The target is a subtilase-type protease inhibitor from Streptomyces, and the sequence used here may be a single domain of it. Its binding site is built mostly from loops, with help from a strand and a helix, and it mixes hydrophobic side chains with acidic ones. The binder is a helical miniprotein of 64 residues.

Target sequence: MPTPSRVLSAAVMAAGILATTHPADAATTRVSEVHAPTALVLSVGSGEHAATATVRRAVTLTCGPKPTGTHPAPRAACAELSAVEGRFAALVDESPGVQCTMEWDPVVVSVSGVREGRHVAWSATFDNPCWKNATLADSVLLTF

Starting binder: MTKEEQIEILKYKIWQIFNNYPSLKLSIDFKRGMYQAVSDNDLQSLKMYYSKLEKRVEEYKAAQ

Here is the predicted structure of the unmutated complex.
Amino acid sequence: MPTPSRVLSAAVMAAGILATTHPADAATTRVSEVHAPTALVLSVGSGEHAATATVRRAVTLTCGPKPTGTHPAPRAACAELSAVEGRFAALVDESPGVQCTMEWDPVVVSVSGVREGRHVAWSATFDNPCWKNATLADSVLLTF
Amino acid sequence: MTKEEQIEILKYKIWQIFNNYPSLKLSIDFKRGMYQAVSDNDLQSLKMYYSKLEKRVEEYKAAQ
């Protein structure tokens, strides 16, 4: 009995298709990322706590299959989010090397929604806009 | 030294701690009260807050 041509039929398909589907079709490797949605609402508000602050600006961000939303830089924001693996605290520069006045004008930045299929909620409160801007200066994701 | 001079010195020292140790972990309630003491020029409160901040700086340094 001949062995099933299953393996070698695939090789024949690969041979003819190798010329056409081989390395260029490596783009299909993105299939696994389609299964885990990322969709966030990000806001900045006046107040001490996310739950009670007056929201001044809010944007949306979706990272798959294409970066989109009302965030001013969706591609860069999604790339940054991926690079820190959703660890928003890693985007906070706790030693920004700037000087701010002693004004209590609290600002809260918050993130809520879904990242890679799991719920996320994060916020940080800054003493005033100077500290918020200095502390988040290097984050595209958290500056909108 | 006058009361006003003491107030100015304490406000400057508190400002130095905040700008030299921005990573100190201070509660929102503590910061609100301390900023209020600075805004009100309340000498008694400024002395209390500065003393507490000095201890927090020493604890931070010891943890490095």

All structures and changes in binding described here are a computational model's assessment of predicted interfaces, and none is measured.

In the starting design, the binder's first helix lays W15, F18 and N19 along the target's Q99 to M102 stretch. In the following loop, P22 meets the target's P96 and W131, and S23 meets E94. The second helix brings I28, K31, R32, M34, Y35 and V38 to a surface formed by the target's E48, M102, E103, W104, T125 and D127. Each candidate is made from the running best, initially this design, and is compared with it.

What happens if Y35R puts an arginine in the binder's second helix? The substitution is predicted to be strongly deleterious. Y35 rests against the target's M102, E103, W104 and D127 and forms a hydrogen bond with D127. Arginine might seem a natural partner for these acidic residues, yet the model can no longer place the binder with confidence. A flexible, charged chain probably cannot stand in for a flat ring beside methionine and tryptophan. The starting design stays.

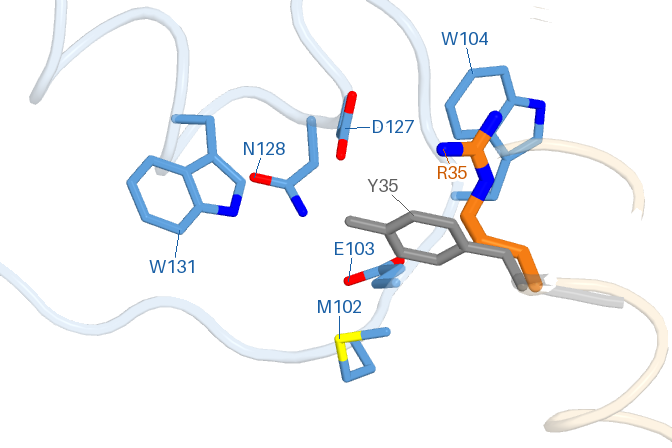
Y35R laid onto the earlier pose near target M102, E103, W104 and D127, with the old side chain in gray, the new one in orange and the target's residues in blue. Throughout, dashed lines are the polar contacts of just the one model drawn; the text goes by what most predictions agree on, which may be fewer bonds.

How does the binder fare with I28A and Y35D together? This candidate is predicted to be strongly deleterious and is set aside. The binder's I28 normally contacts the target's E48, W104 and T125, and alanine offers much less surface. Aspartate at 35 would remove the ring and put a negative charge near the target's E103 and D127. Either substitution could be harmful, but no reliable pose emerges to show how the loss divides between them.

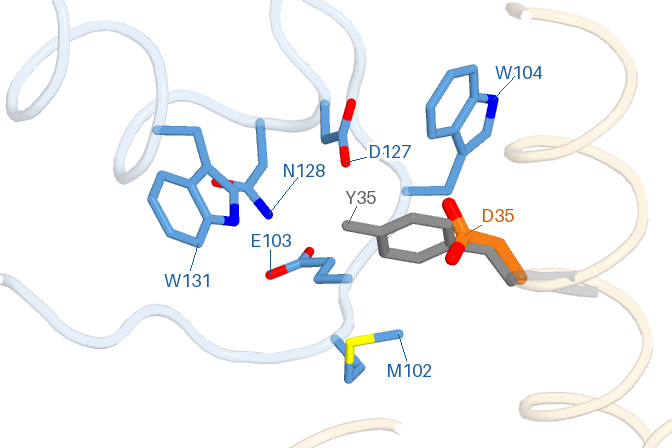
Y35D laid onto the earlier pose, with target M102, E103, W104 and D127.

What does N19L do in the first helix? The prediction is neutral. The binder's N19 touches the target's Q99 and forms a hydrogen bond with the backbone of C100. Leucine keeps the Q99 contact but has no polar group to make that bond. The binder's W15 also loses its bond to C100, and P22 loses contact with the target's P96 and W131. These losses carry no clear cost, which suggests that the asparagine's bond is dispensable. With nothing gained, N19 remains.

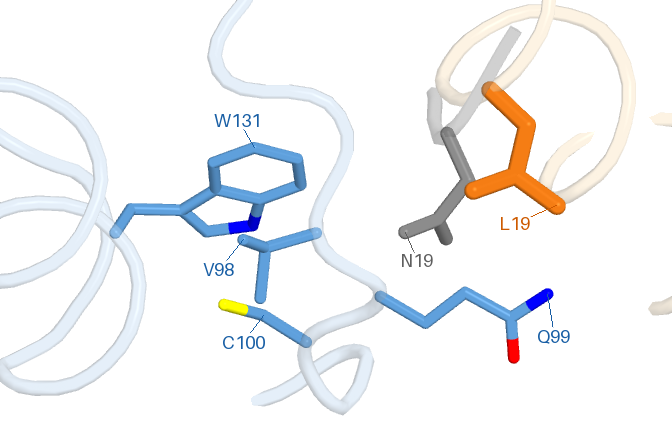
N19L beside target V98, Q99, C100 and W131.

Can Y35T supply what tyrosine does with a smaller side chain? It is predicted to be highly deleterious, and the binder's position on the target becomes uncertain. Threonine retains a hydroxyl, but holds it close to the backbone, probably too far from the target's D127. It also lacks the broad ring that lies against M102 and W104, and its branched shape is less suited to a helix. The starting design is still the running best.

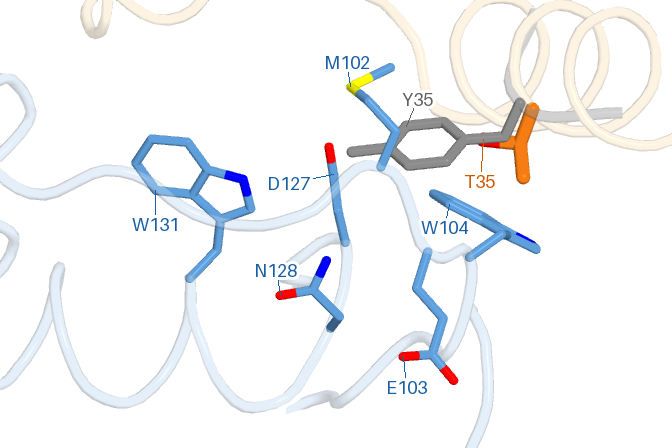
Y35T laid onto the earlier pose among target M102, E103, W104 and D127.

What comes of pairing F18Y in the first helix with R56I in the third? The pair is predicted to be strongly beneficial. Where the binder's F18 leans on the target's M102, Y18 lies against D127 and W131 and forms a hydrogen bond with D127. Position 56 makes no lasting contact with the target as either residue. The new tyrosine contacts are a plausible source of the gain, although R56I could act through the binder's own fold, and neither substitution is tested alone. Both are carried forward in the new running best.

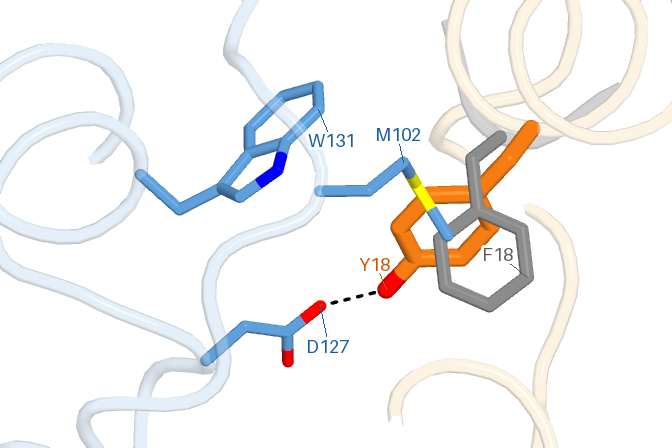
F18Y with target M102, D127 and W131.

How does this design respond to K25H with Y35V? The predicted effect is strongly deleterious, so neither is kept. K25, in the binder's loop, only grazes the target's E94, whereas Y35 spans M102, E103, W104 and D127. Valine is hydrophobic, but it is short and cannot form the hydrogen bond to D127. The model finds no dependable pose. Given the earlier single substitutions at 35, losing tyrosine is the likelier cause, though a share for histidine cannot be excluded.

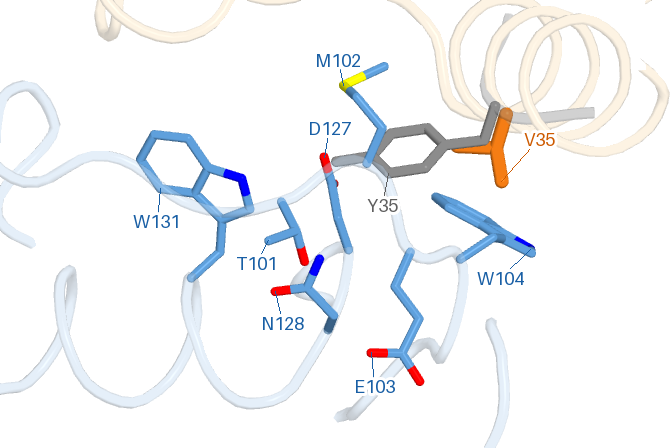
Y35V laid onto the earlier pose near target M102, E103, W104 and D127.

What if R32T accompanies Y35R? This candidate too is predicted to be highly deleterious, with no binding arrangement the model trusts. The binder's R32 forms a salt bridge with the target's E48 and rests against W104, and threonine has neither the charge nor the reach to do the same. Since Y35R alone is already very costly in the starting design, the result says little about R32 itself. The running best is unchanged.

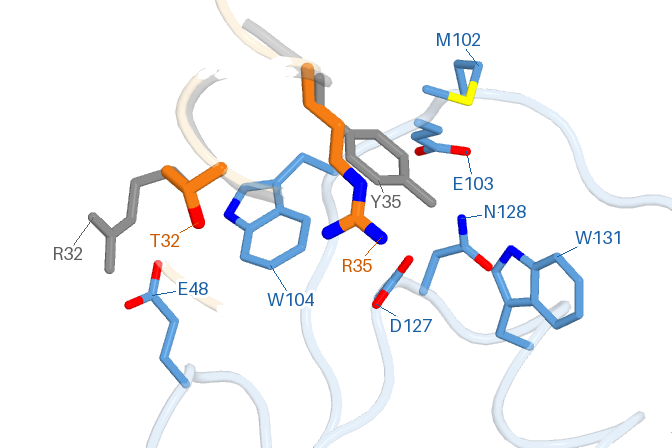
R32T and Y35R laid onto the earlier pose, with target E48, M102, W104 and D127.

Where do Y18R and P22A lead, one in the first helix and one in the loop after it? Together they are predicted to be strongly deleterious. In the running best, Y18 engages the target's D127 and W131, while P22 sits against S95, P96 and W131. The candidate adopts a different pose in which neither new residue keeps a stable contact, so arginine gains no salt bridge to D127. Removing both rings beside W131 may loosen this end of the interface. Both substitutions are dropped.

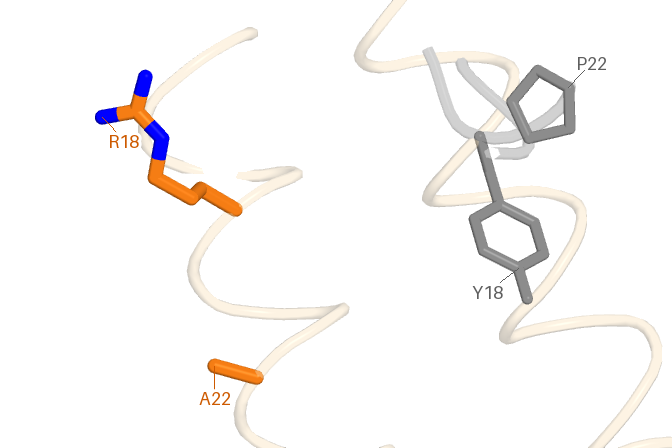
Y18R and P22A, with the old binder laid onto the new pose and no target residue near enough to draw.

Does it matter if M34I exchanges one hydrophobic residue for another in the second helix? The substitution is predicted to be deleterious. The binder's M34 lies against the target's M102, which isoleucine only brushes, probably because it is shorter and branches near the backbone. Elsewhere, the binder's Y18 gains contact with M102, and its D29 comes close to the like-charged target E48. Poorer packing and some repulsion could both contribute, and M34 is retained.

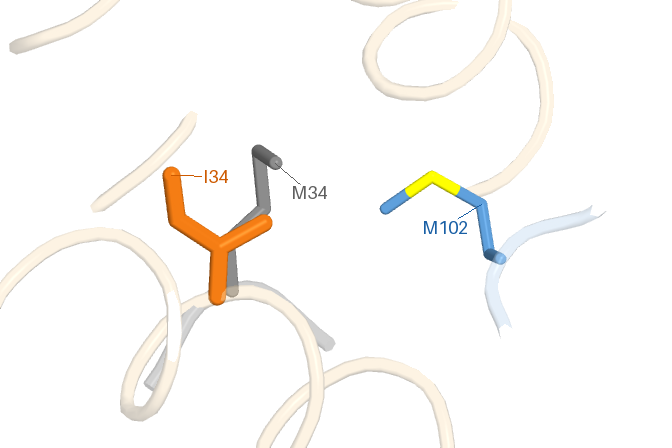
M34I next to target M102.

What follows when K25Y is combined with Y35R? The combination is predicted to be deleterious. The binder settles in a different pose, where Y25 meets the target's Q99, C100 and T101 in place of lysine's faint contact with E94. R35 forms a salt bridge with D127 and lies against W131, giving up tyrosine's contacts with M102, E103 and W104. These attractive new interactions apparently do not repay the loss of the original arrangement, and the running best stands.

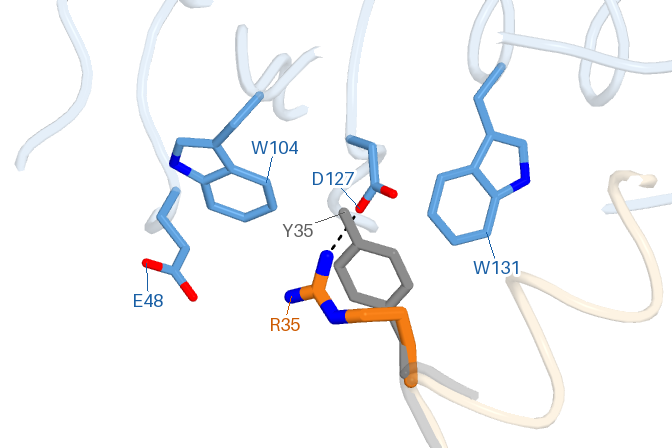
Y35R with the old binder laid onto the new pose, showing target E48, W104, D127 and W131.

How do two charged residues, I28D and Y35K, suit the second helix? A strongly deleterious effect is predicted, and the candidate cannot be placed reliably. Aspartate at 28 would replace a hydrophobic contact with the target's W104 and T125 by a negative charge near E48. Lysine at 35 could complement D127 but, like arginine, has no aromatic ring. Both seem poor matches for the surface around W104, though their effects are not separated. Neither is carried forward.

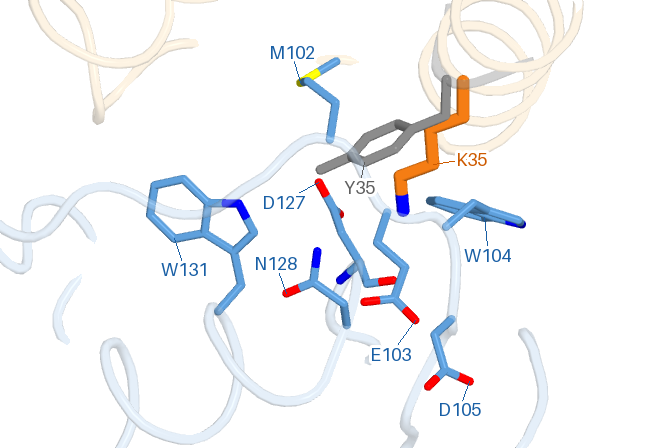
Y35K laid onto the earlier pose beside target M102, E103, W104 and D127.

What does reversing a charge with K55E do in the third helix? It is predicted to be neutral. Neither lysine nor glutamate at this binder position keeps any contact with the target, which probably explains why the acidic site is indifferent to the exchange. The running best keeps K55.

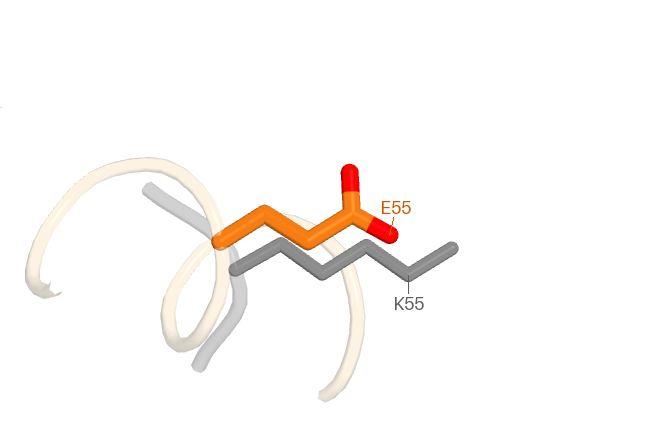
K55E, with no target residue close enough to be drawn.

What is the effect of N19V in the first helix together with S23K in the loop? This candidate is predicted to be beneficial, although its contacts do not explain why. V19 gives up asparagine's contact with the target's Q99 and its bond to C100. K23 trades serine's hydrogen bond to S95 for a light touch on E94 and S95. The binder's W15 also loses Q99 and C100, Y18 stops packing against D127, and D29 approaches the like-charged E48. Attraction between lysine and the target's E94 might help, but neither substitution can be credited separately. Both enter the running best.

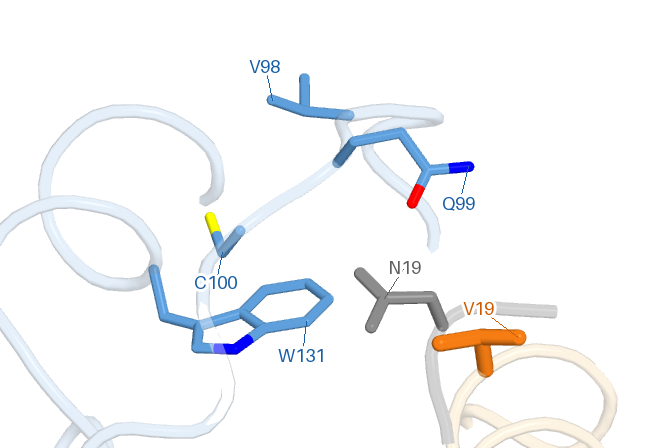
N19V near target V98, Q99, C100 and W131.

What about K23G in the loop along with K31H in the second helix? The prediction is strongly deleterious, and the pose becomes uncertain. The binder's K31 lies along the target's W104 and forms a salt bridge with D127. Histidine is shorter and usually uncharged, so it is unlikely to do both jobs. Glycine at 23 removes only light contacts but may make the loop more mobile. Either could contribute, and both lysines stay.

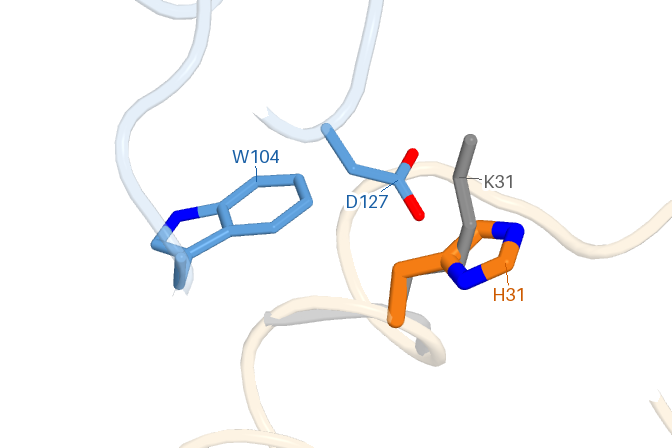
K31H laid onto the earlier pose with target W104 and D127.

How does the design take P22F with R32S? The pair is predicted to be highly deleterious, again without a trustworthy pose. The binder's P22 now sits against the target's S95, and phenylalanine would add bulk while freeing a backbone that proline constrains. Serine at 32 cannot reproduce arginine's salt bridge with the target's E48 or its contact with W104. The two effects cannot be told apart, and the running best holds.

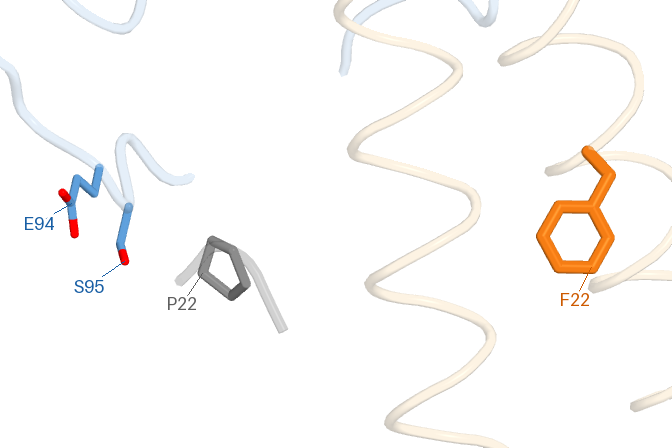
P22F laid onto the earlier pose beside target E94 and S95.

What happens when Y18M puts methionine in the first helix? The substitution is predicted to be beneficial. The binder gives up tyrosine's hydrogen bond to the target's D127, and M18 nestles against M102. Its W15 regains both the Q99 contact and the bond to the C100 backbone, and V19 now meets Q99, while R32 loses some packing against E48. A flexible hydrophobic side chain may let this helix sit more closely on the target. The D127 bond from position 18 is evidently not essential in this design, and M18 is carried forward.

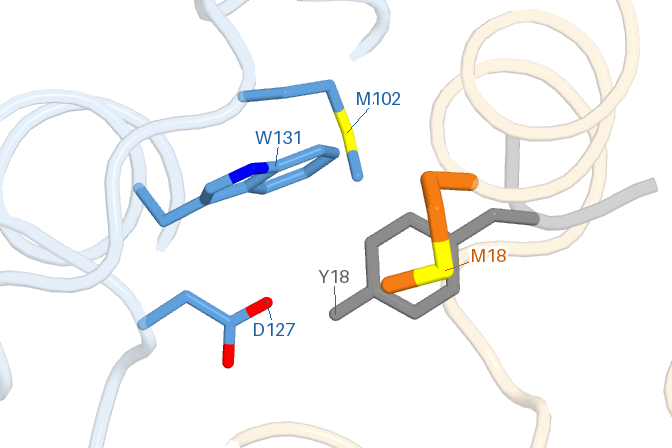
Y18M with target M102, D127 and W131.

That candidate is the best overall. It differs from the start by F18M, N19V, S23K and R56I, its modelled interface is confident, and it is predicted to bind far better than the starting design.

Final binder: MTKEEQIEILKYKIWQIMVNYPKLKLSIDFKRGMYQAVSDNDLQSLKMYYSKLEKIVEEYKAAQ

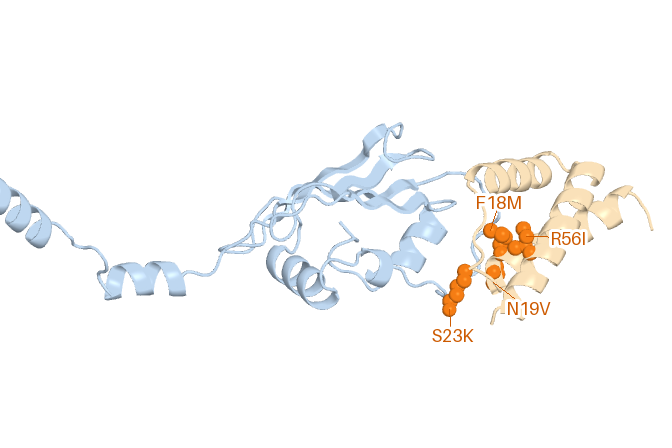
The whole final complex, with the target in pale blue, the binder in pale orange and the side chains that differ from the start as orange spheres.

For this target, the predictions most clearly favor tyrosine at binder position 35, lying across the target's M102, E103 and W104 and bonding to D127. Every candidate with a charged or small residue there fares worse, though other aromatics are untested. Around it, the favored design keeps a hydrophobic I28 against W104 and T125, and long, positive K31 and R32 to reach D127 and E48. It also keeps P22 beside the target's E94 to P96 loop and W131. The evidence for these four positions comes only from paired substitutions.

The target's M102 appears to want hydrophobic neighbors, supplied by the binder's W15, M18 and V38, with W15 also bonding to the C100 backbone. Methionine is favored over tyrosine at 18 and over isoleucine at 34, even though M34 is not among the final contacts. Position 19 needs no hydrogen bond, and V19 with K23 is favored as a pair. I56 is supported only by its joint gain with F18Y, and position 55 tolerates either charge. Above all, the predictions argue against giving up well-fitted rings and hydrophobic packing for extra charge simply because the site is acidic.